Editing a nanobody against a small CPxCG-related zinc finger protein

The target, a small CPxCG-related zinc finger protein from Actinomycetes: MGEDWRLTGQEASLVGRPLRLARWVPYRPGWDHDHCEFCWAEISDDETSHADFSEAWVTADDNRTWVCPACFDDFRGRFGWTIVT

The starting binder, a 126-residue nanobody: QVQLVESGGGLVQAGGSLRLSCAVSGRTSGVNILGWFRQAPGKEREFVAGITTKDSWTYVADSAKGRFTISRDNAKNSVYLQMDSLKPEDTALYYCAAIEYTFGYDGTTMTIKYYWGQGTQVTVSS

Structure prediction before any mutation:
């Protein structure tokens, strides 16, 4: 969608993906934050002064792509995400 | 309130390059993203590229990936769009934008405000 700045062509990589709600942890040592794939809000542990969220949705199959709670609500219908617990 | 003034537009041949500038002034607290949108004749305005103000993380729309680069110079209060390998379909009015968003009490509601410059025309001829 051209008008929503958050939609930059993620359909190819994210449609139908499994997401789980998780506390943020580093992907690997030295990794200190991630960004929401859609709005780019900072997702990191709650000890940082820069974090917008310390808990958010992550692709459950690879733990690589994060989606903040607000963008999850806004886009879950469009992307058909499966919720994993 | 934030003010945005674009410059650097013009006429360029296909395959050429152009650099757009955006002077950012006024109140910038609360702005989360500075970026570029464009609107071609008969089309809706679309996102091109953005940069986060907190940590300068950049995003480029698929239509511009590999060809356009966004950057920011905080000392000059300026945001730039370097456009390389230009195509006729890049012809549009390019707007600098500031995006302010806040999250609601429970973190699941997002309120978004946009601030726009007046735009600078880019025309790419074959």
């Amino acid at each position: 969608m051209g008008e929503d700045w958050r939609l930059t062509g993620q359909e190819a990589s994210l449609v139908g993906r499994p997401l789980r709600l998780a506390r943020w942890v580093p992907y690997r040592p030295g990794w200190d934050h991630d960004h929401c794939e859609f709005c780019w809000a900072e997702i990191s542990d709650d000890e940082t002064s820069h974090a917008d969220f310390s808990e958010a949705w992550v692709t459950a199959d690879d733990n690589r792509t994060w989606v903040c709670p607000a963008c999850f609500d806004d886009f879950r219908g469009r992307f058909g995400w499966t919720i994993v617990t | 309130q934030v003010q945005l003034v674009e410059s650097g537009g013009g006429l360029v041949q296909a395959g050429g390059s152009l650099r757009l500038s955006c002077a950012v002034s006024g109140r910038t607290s609360g702005v989360n993203i500075l970026g570029w949108f464009r609107q071609a004749p008969g089309k809706e305005r679309e996102f091109v590229a953005g940069i986060t103000t907190k940590d300068s993380w950049t995003y480029v729309a698929d239509s511009a990936k590999g060809r356009f680069t966004i950057s920011r110079d905080n000392a000059k209060n300026s945001v730039y769009l370097q456009m390389d390998s230009l195509k006729p379909e890049d012809t549009a009015l390019y707007y600098c934008a500031a995006i302010e968003y806040t999250f609601g009490y429970d973190g699941t509601t997002m309120t978004i405000k946009y601030y726009w410059g007046q735009g600078t025309q880019v025309t790419v001829s074959s």

The site includes the target's N-terminal loop around Trp5, strand residues His35 and Trp40 to Glu42, and a patch formed by Asp52, Phe53 and Ala70. Residues are numbered sequentially along each chain, without an antibody scheme. Every structure and change in binding here is predicted, and none is measured. Each mutant is built on the working design, the best so far, and compared with it.

We begin with Y59Q/F103N. The binder's Tyr59, in CDR2, rests on target Trp40, while Phe103 in CDR3 covers target Ala41, Asp52, Phe53 and Ala70. The predicted effect is negative. Gln59 still meets Trp40, but Asn103 keeps only Phe53, suggesting that a small amide covers this patch poorly.

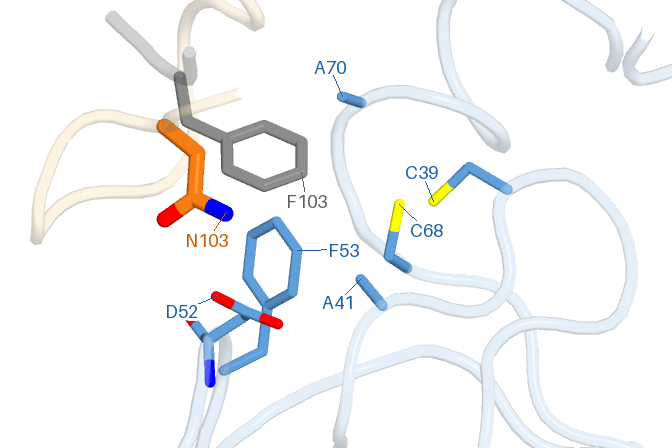
F103N near target Ala41, Asp52, Phe53 and Ala70, with the old side chain gray, the new one orange and target residues blue. The close-ups each come from a single predicted structure, whose polar contacts are dashed; the description keeps to bonds found in a majority of the models.

I33F/Y59S/T108K changes Tyr59 along with CDR1's Ile33, which touches target Trp5 and Trp40, and CDR3's Thr108, which touches target Asp73. It ranks worse. Lys108 stays against Asp73, but Phe33, Ser59 and the binder's unedited Phe47 all lose Trp40, a plausible cause.

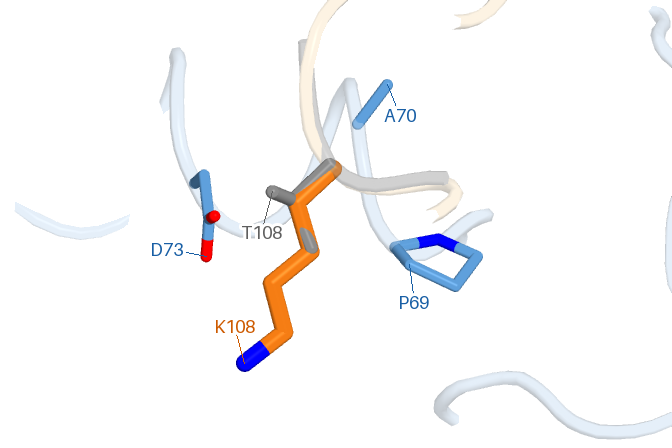
T108K near target Pro69, Ala70 and Asp73.

I33E/Y59L/Y114G replaces the same two Trp40 partners and CDR3's Tyr114, which lies against target Trp5 and hydrogen bonds to it. This mutant comes out far behind in the prediction. Its placement is too uncertain to read contacts from, though a charge and a glycine seem poor partners for tryptophans.

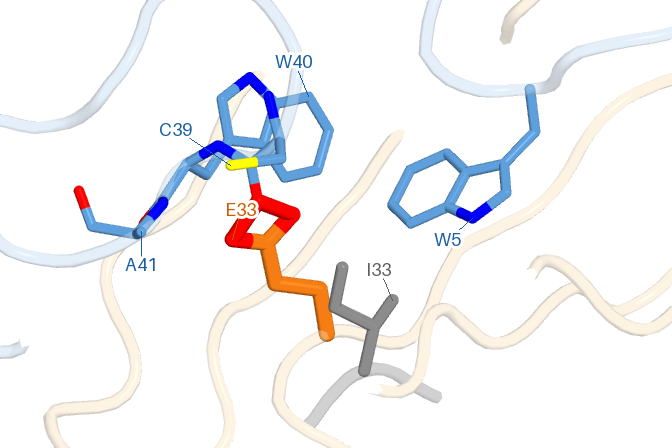
I33E near target Trp5 and Trp40.

In I99Y/Y114F, both original CDR3 residues contact target Trp5. The mutant ranks worse. Tyr99 adds a hydrogen bond to target Arg6, but Phe114, with no hydroxyl, only grazes Trp5, and the binder's Tyr101 loses it. The looser hold on Trp5 may outweigh the gain.

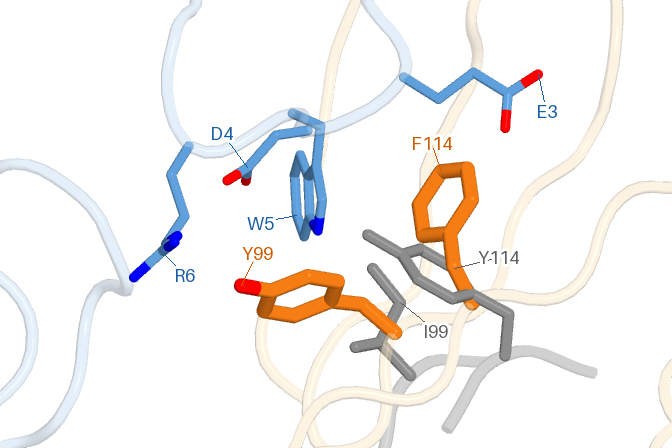
Y114F and I99Y near target Glu3, Trp5 and Arg6.

Y59L/I99W edits one partner of target Trp40 and one of Trp5. The predicted effect is negative. Leu59 keeps Trp40, and the new Trp99 extends to target Arg6 and Cys39. The binder's Tyr101 again loses Trp5, so a large ring at 99 may displace it.

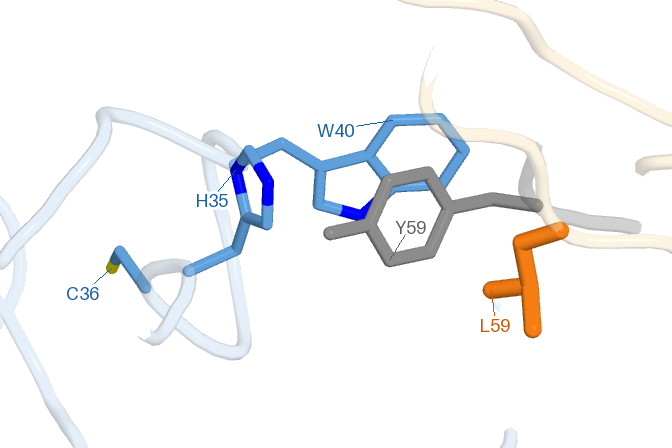
Y59L near target His35 and Trp40.

Y59R/G107Y replaces the tyrosine on target Trp40 and a CDR3 glycine whose backbone hydrogen bonds to that of target Ala70. It comes out ahead in the prediction and becomes the working design. Arg59 keeps Trp40 and adds a salt bridge to target Glu37, while Tyr107 keeps the backbone bond and meets target Phe53. Both probably benefit from extending an interaction already in place, though either could dominate.

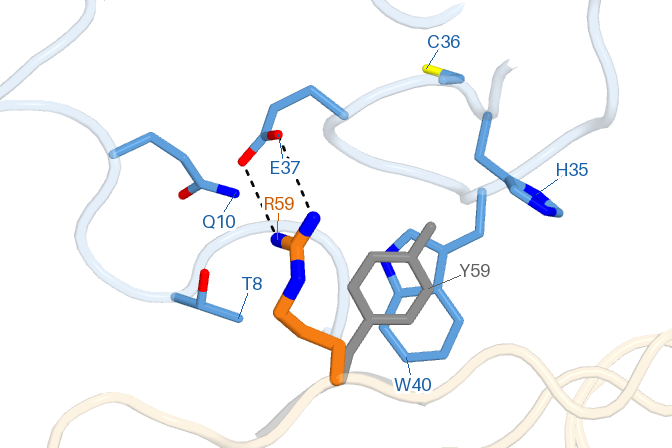
Y59R near target Glu37 and Trp40.

Y107I/M110T alters that new tyrosine, on target Phe53 and Ala70, and CDR3's Met110, now against target Trp5 and Cys39. It ranks worse. Ile107 trades its partners for target Pro69, and Thr110 trades its own for a hydrogen bond to target Asp74. The binder's framework also lets go of target Glu3. The new contacts apparently do not make up for the old.

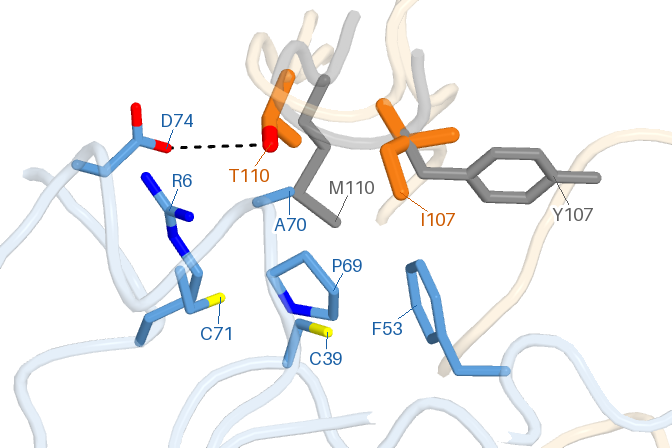
M110T and Y107I near target Cys39, Phe53, Pro69 and Asp74.

R59Y/Y107S/M110L changes the binder's partners for target Glu37 and Trp40, Phe53 and Ala70, and Trp5 and Cys39, respectively. The predicted effect is strongly negative. Ser107 preserves the tyrosine's contacts, but Tyr59 cannot form the salt bridge and Leu110 touches only target Arg6, making these two the likelier causes.

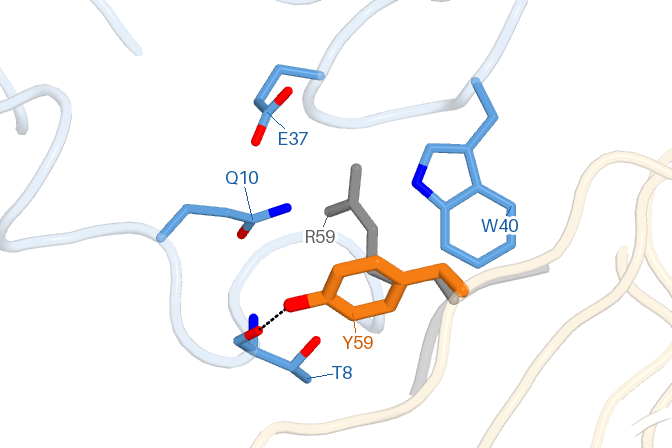
R59Y near target Glu37 and Trp40.

K54H/R59M/M110Y revisits Arg59 and Met110 and adds CDR2's Lys54, which forms salt bridges with target Glu42 and Asp52 and hydrogen bonds to the His50 backbone. The mutant ranks far worse. His54 and Met59 keep only nonpolar contacts, and Tyr110 shifts to target Arg6, Ala70 and Cys71. Removing positive charges from beside acidic residues is probably costly.

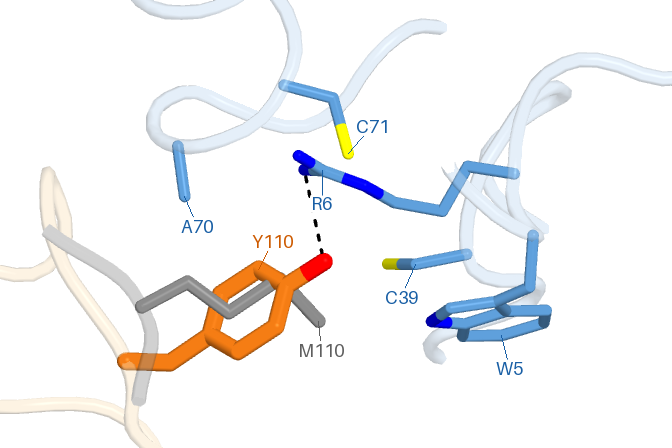
M110Y near target Arg6, Ala70 and Cys71.

With F103M/T108K, we return to the ring spanning target Ala41, Asp52, Phe53 and Ala70, and the threonine on target Asp73. The result comes out behind in the prediction. Met103 loses Ala41 and Asp52, perhaps for want of a broad, flat face, and Lys108 again touches Asp73 without a salt bridge.

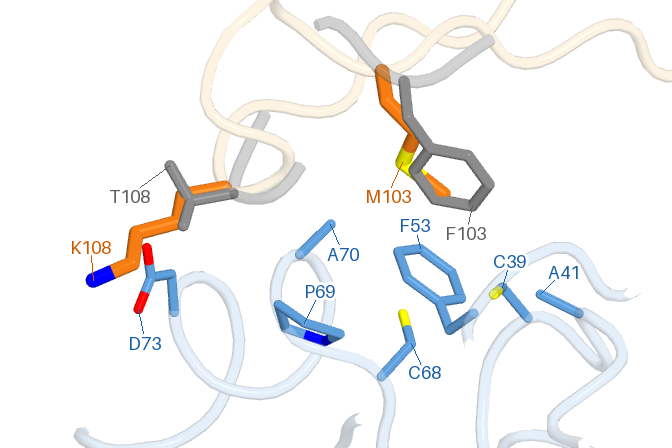
F103M and T108K near target Ala41, Phe53, Ala70 and Asp73.

R59K/F103Y makes conservative edits to the arginine on target Glu37 and Trp40 and to the same phenylalanine. The predicted effect is negative. Lys59 retains both partners and adds others, whereas Tyr103 loses target Ala41 and Asp52. Even an extra hydroxyl may disturb the fit at 103, although the binder's Tyr114 also slips off target Trp5.

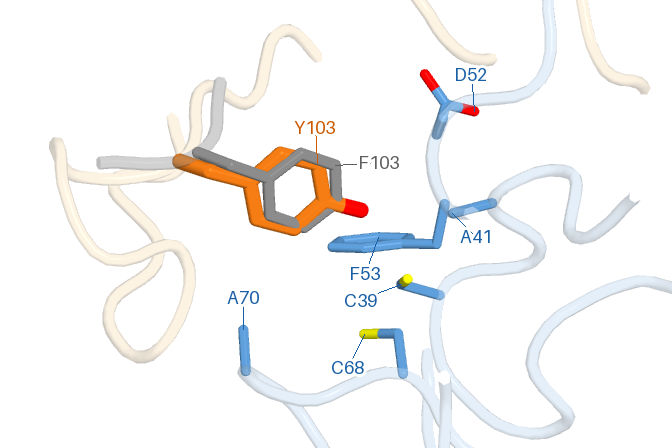
F103Y near target Ala41, Asp52, Phe53 and Ala70.

I33F/F103V pairs an edit between the target's Trp5 and Trp40 with another on its Phe53 patch. It ranks far worse. Phe33 again misses Trp40, and Val103 reaches only Phe53. Both side chains remain hydrophobic, so shape seems to matter as well.

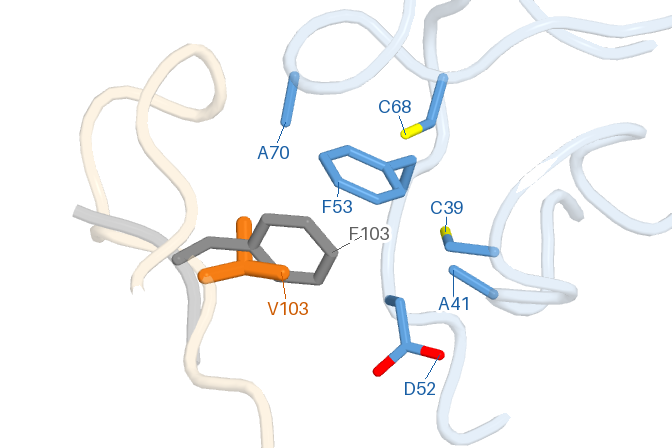
F103V near target Ala41, Asp52, Phe53 and Ala70.

Y101M/M110W/Y114W replaces three CDR3 neighbours of target Trp5, which also contact target Ala41, Cys39 and the Glu3 backbone, respectively. The mutant comes out behind in the prediction. Met101 trades Ala41 for Cys39, Trp110 leaves Trp5, and Trp114 lacks the hydrogen bond to Glu3. With framework contacts to Glu3 also gone, the target's N-terminus seems less well held.

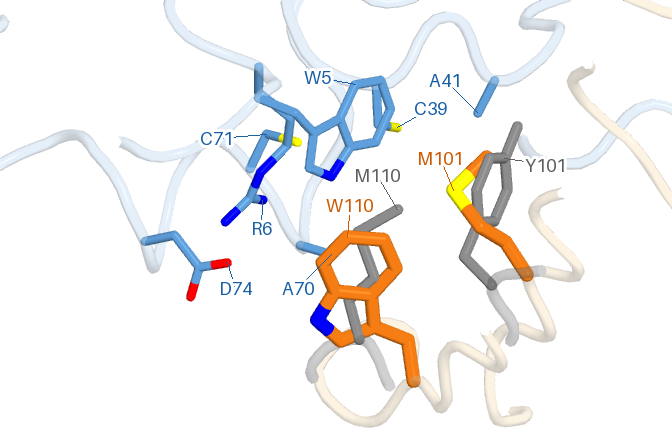
M110W and Y101M near target Trp5, Arg6, Cys39 and Ala41.

In I99T/M110G, both original residues touch target Trp5, and Met110 also touches Cys39. The predicted effect is large and negative. Thr99 stays on Trp5, but Gly110 merely brushes target Ala70, probably leaving a gap where the methionine lay.

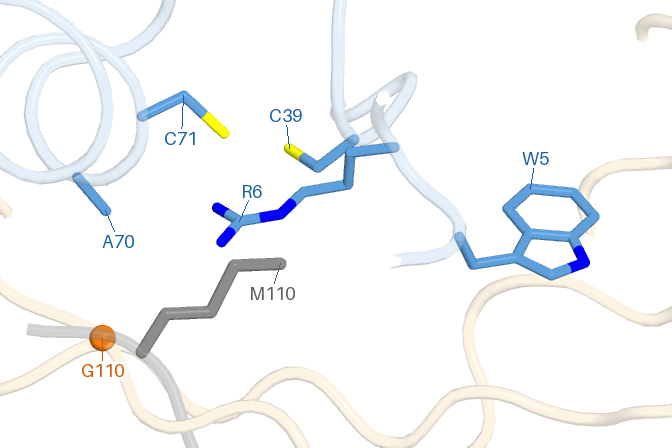
M110G near target Trp5, Cys39 and Ala70.

K54A/F103M edits the lysine paired with target Glu42 and Asp52 and the ring on the Phe53 patch. It ranks far worse. Ala54 keeps only a contact with target His50, and Met103 behaves as before. Since F103M/T108K suffers less, the lysine's lost polar bonds probably contribute.

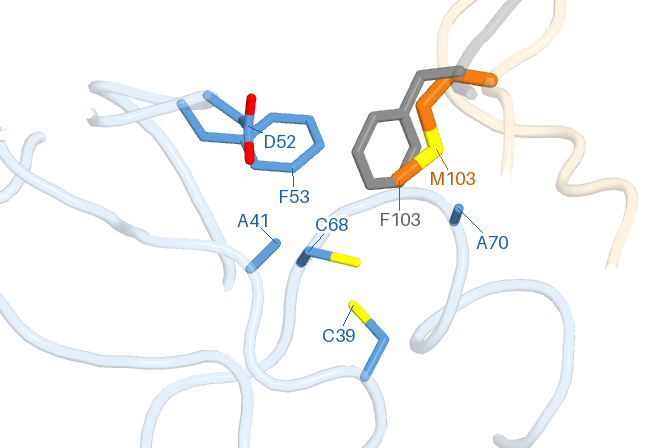
F103M near target Ala41, Asp52, Phe53 and Ala70.

W57Y/T109K changes CDR2's Trp57, lying against target His35 and Trp40, and CDR3's Thr109, which just grazes target Ala70. The predicted effect is positive, and both edits enter the working design. The new residues have the same partners as the old, so their contacts do not explain the gain. Elsewhere, the binder's Phe47 and Asp62 gain backbone hydrogen bonds to target Gly2 and Thr8.

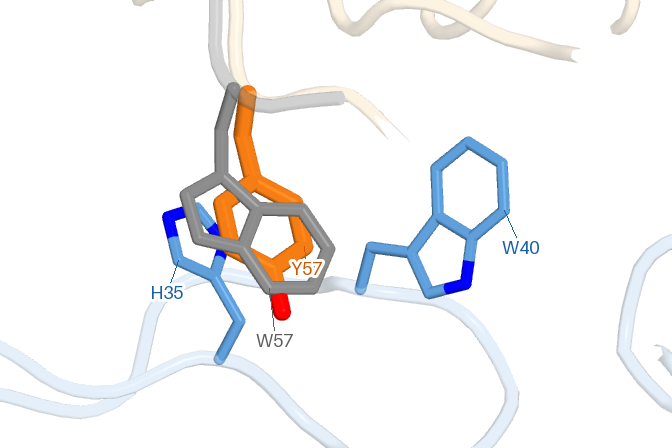
W57Y near target His35 and Trp40.

Y57F/M110L alters the tyrosine on target His35 and Trp40 and the methionine, now on target Trp5, Arg6 and Cys39. It ranks worse. Phe57 keeps both partners, but Leu110 keeps only Arg6, and framework hydrogen bonds to the target's N-terminus disappear. Branched leucine may lack methionine's reach, though the missing hydroxyl at 57 could also matter.

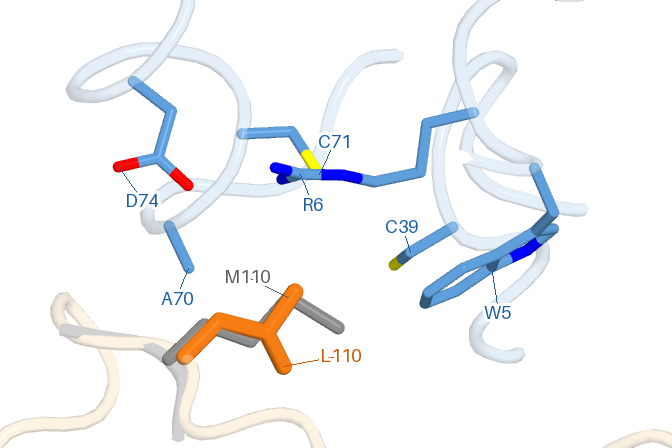
M110L near target Trp5, Arg6 and Cys39.

G30S/N32R/I112Y edits two CDR1 residues with no lasting target contact and a CDR3 isoleucine against target Trp5. It comes out ahead in the prediction, and all three edits are kept. Ser30 remains uninvolved, Arg32 forms a salt bridge with target Asp52, and Tyr112 stays on Trp5. The binder's Tyr101 and Tyr114 also gain hydrogen bonds to the target backbone. The added charge pair plausibly helps, but no edit is tested alone.

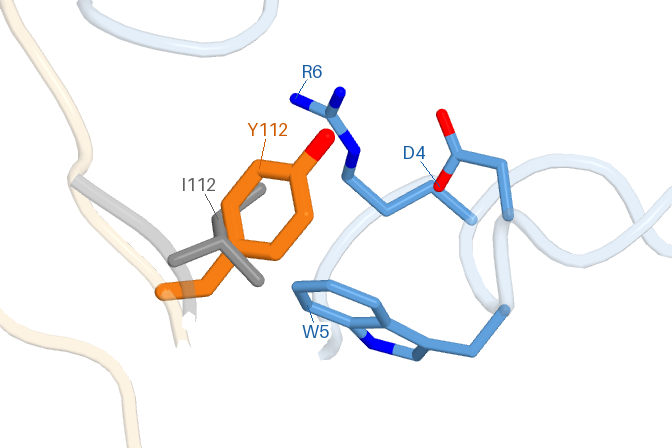
I112Y near target Asp4, Trp5 and Arg6.

This last mutant is the best overall, ranking far better than the start, with a confidently predicted interface. It carries G30S/N32R/W57Y/Y59R/G107Y/T109K/I112Y.

The final sequence: QVQLVESGGGLVQAGGSLRLSCAVSGRTSSVRILGWFRQAPGKEREFVAGITTKDSYTRVADSAKGRFTISRDNAKNSVYLQMDSLKPEDTALYYCAAIEYTFGYDYTKMTYKYYWGQGTQVTVSS

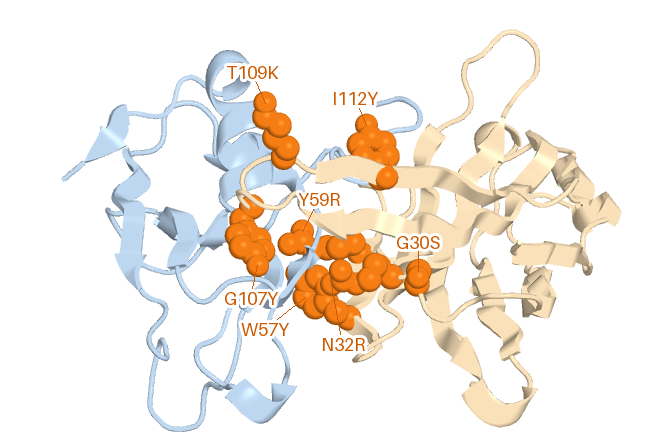
The whole final complex, with the target pale blue, the binder pale orange and side chains that differ from the start as orange spheres.

The predictions favor a binder that closely surrounds the target's two tryptophans with hydrophobic and aromatic side chains. Binder Ile33 and Phe47 touch both, Ile99, Tyr101, Met110 and Tyr112 gather around Trp5, and Tyr57 and Arg59 lie against Trp40. Binder Tyr114 and the framework secure the target's N-terminus with hydrogen bonds. On the Phe53 patch, the preference is for phenylalanine at binder position 103, with Tyr107 alongside.

Around these contacts, the predictions favor long, positively charged side chains that reach the target's acids: binder Arg32 to Asp52, Lys54 to Glu42 and Arg59 to Glu37. They disfavor mutants that remove the charge at 54 or 59, put large rings at 33 or 99, place lysine at 108, or replace Phe103, Met110 or Tyr114, even with similar residues. Because every mutant combines edits, the recurring losses at 103 and 110 are firmer guidance than any single substitution.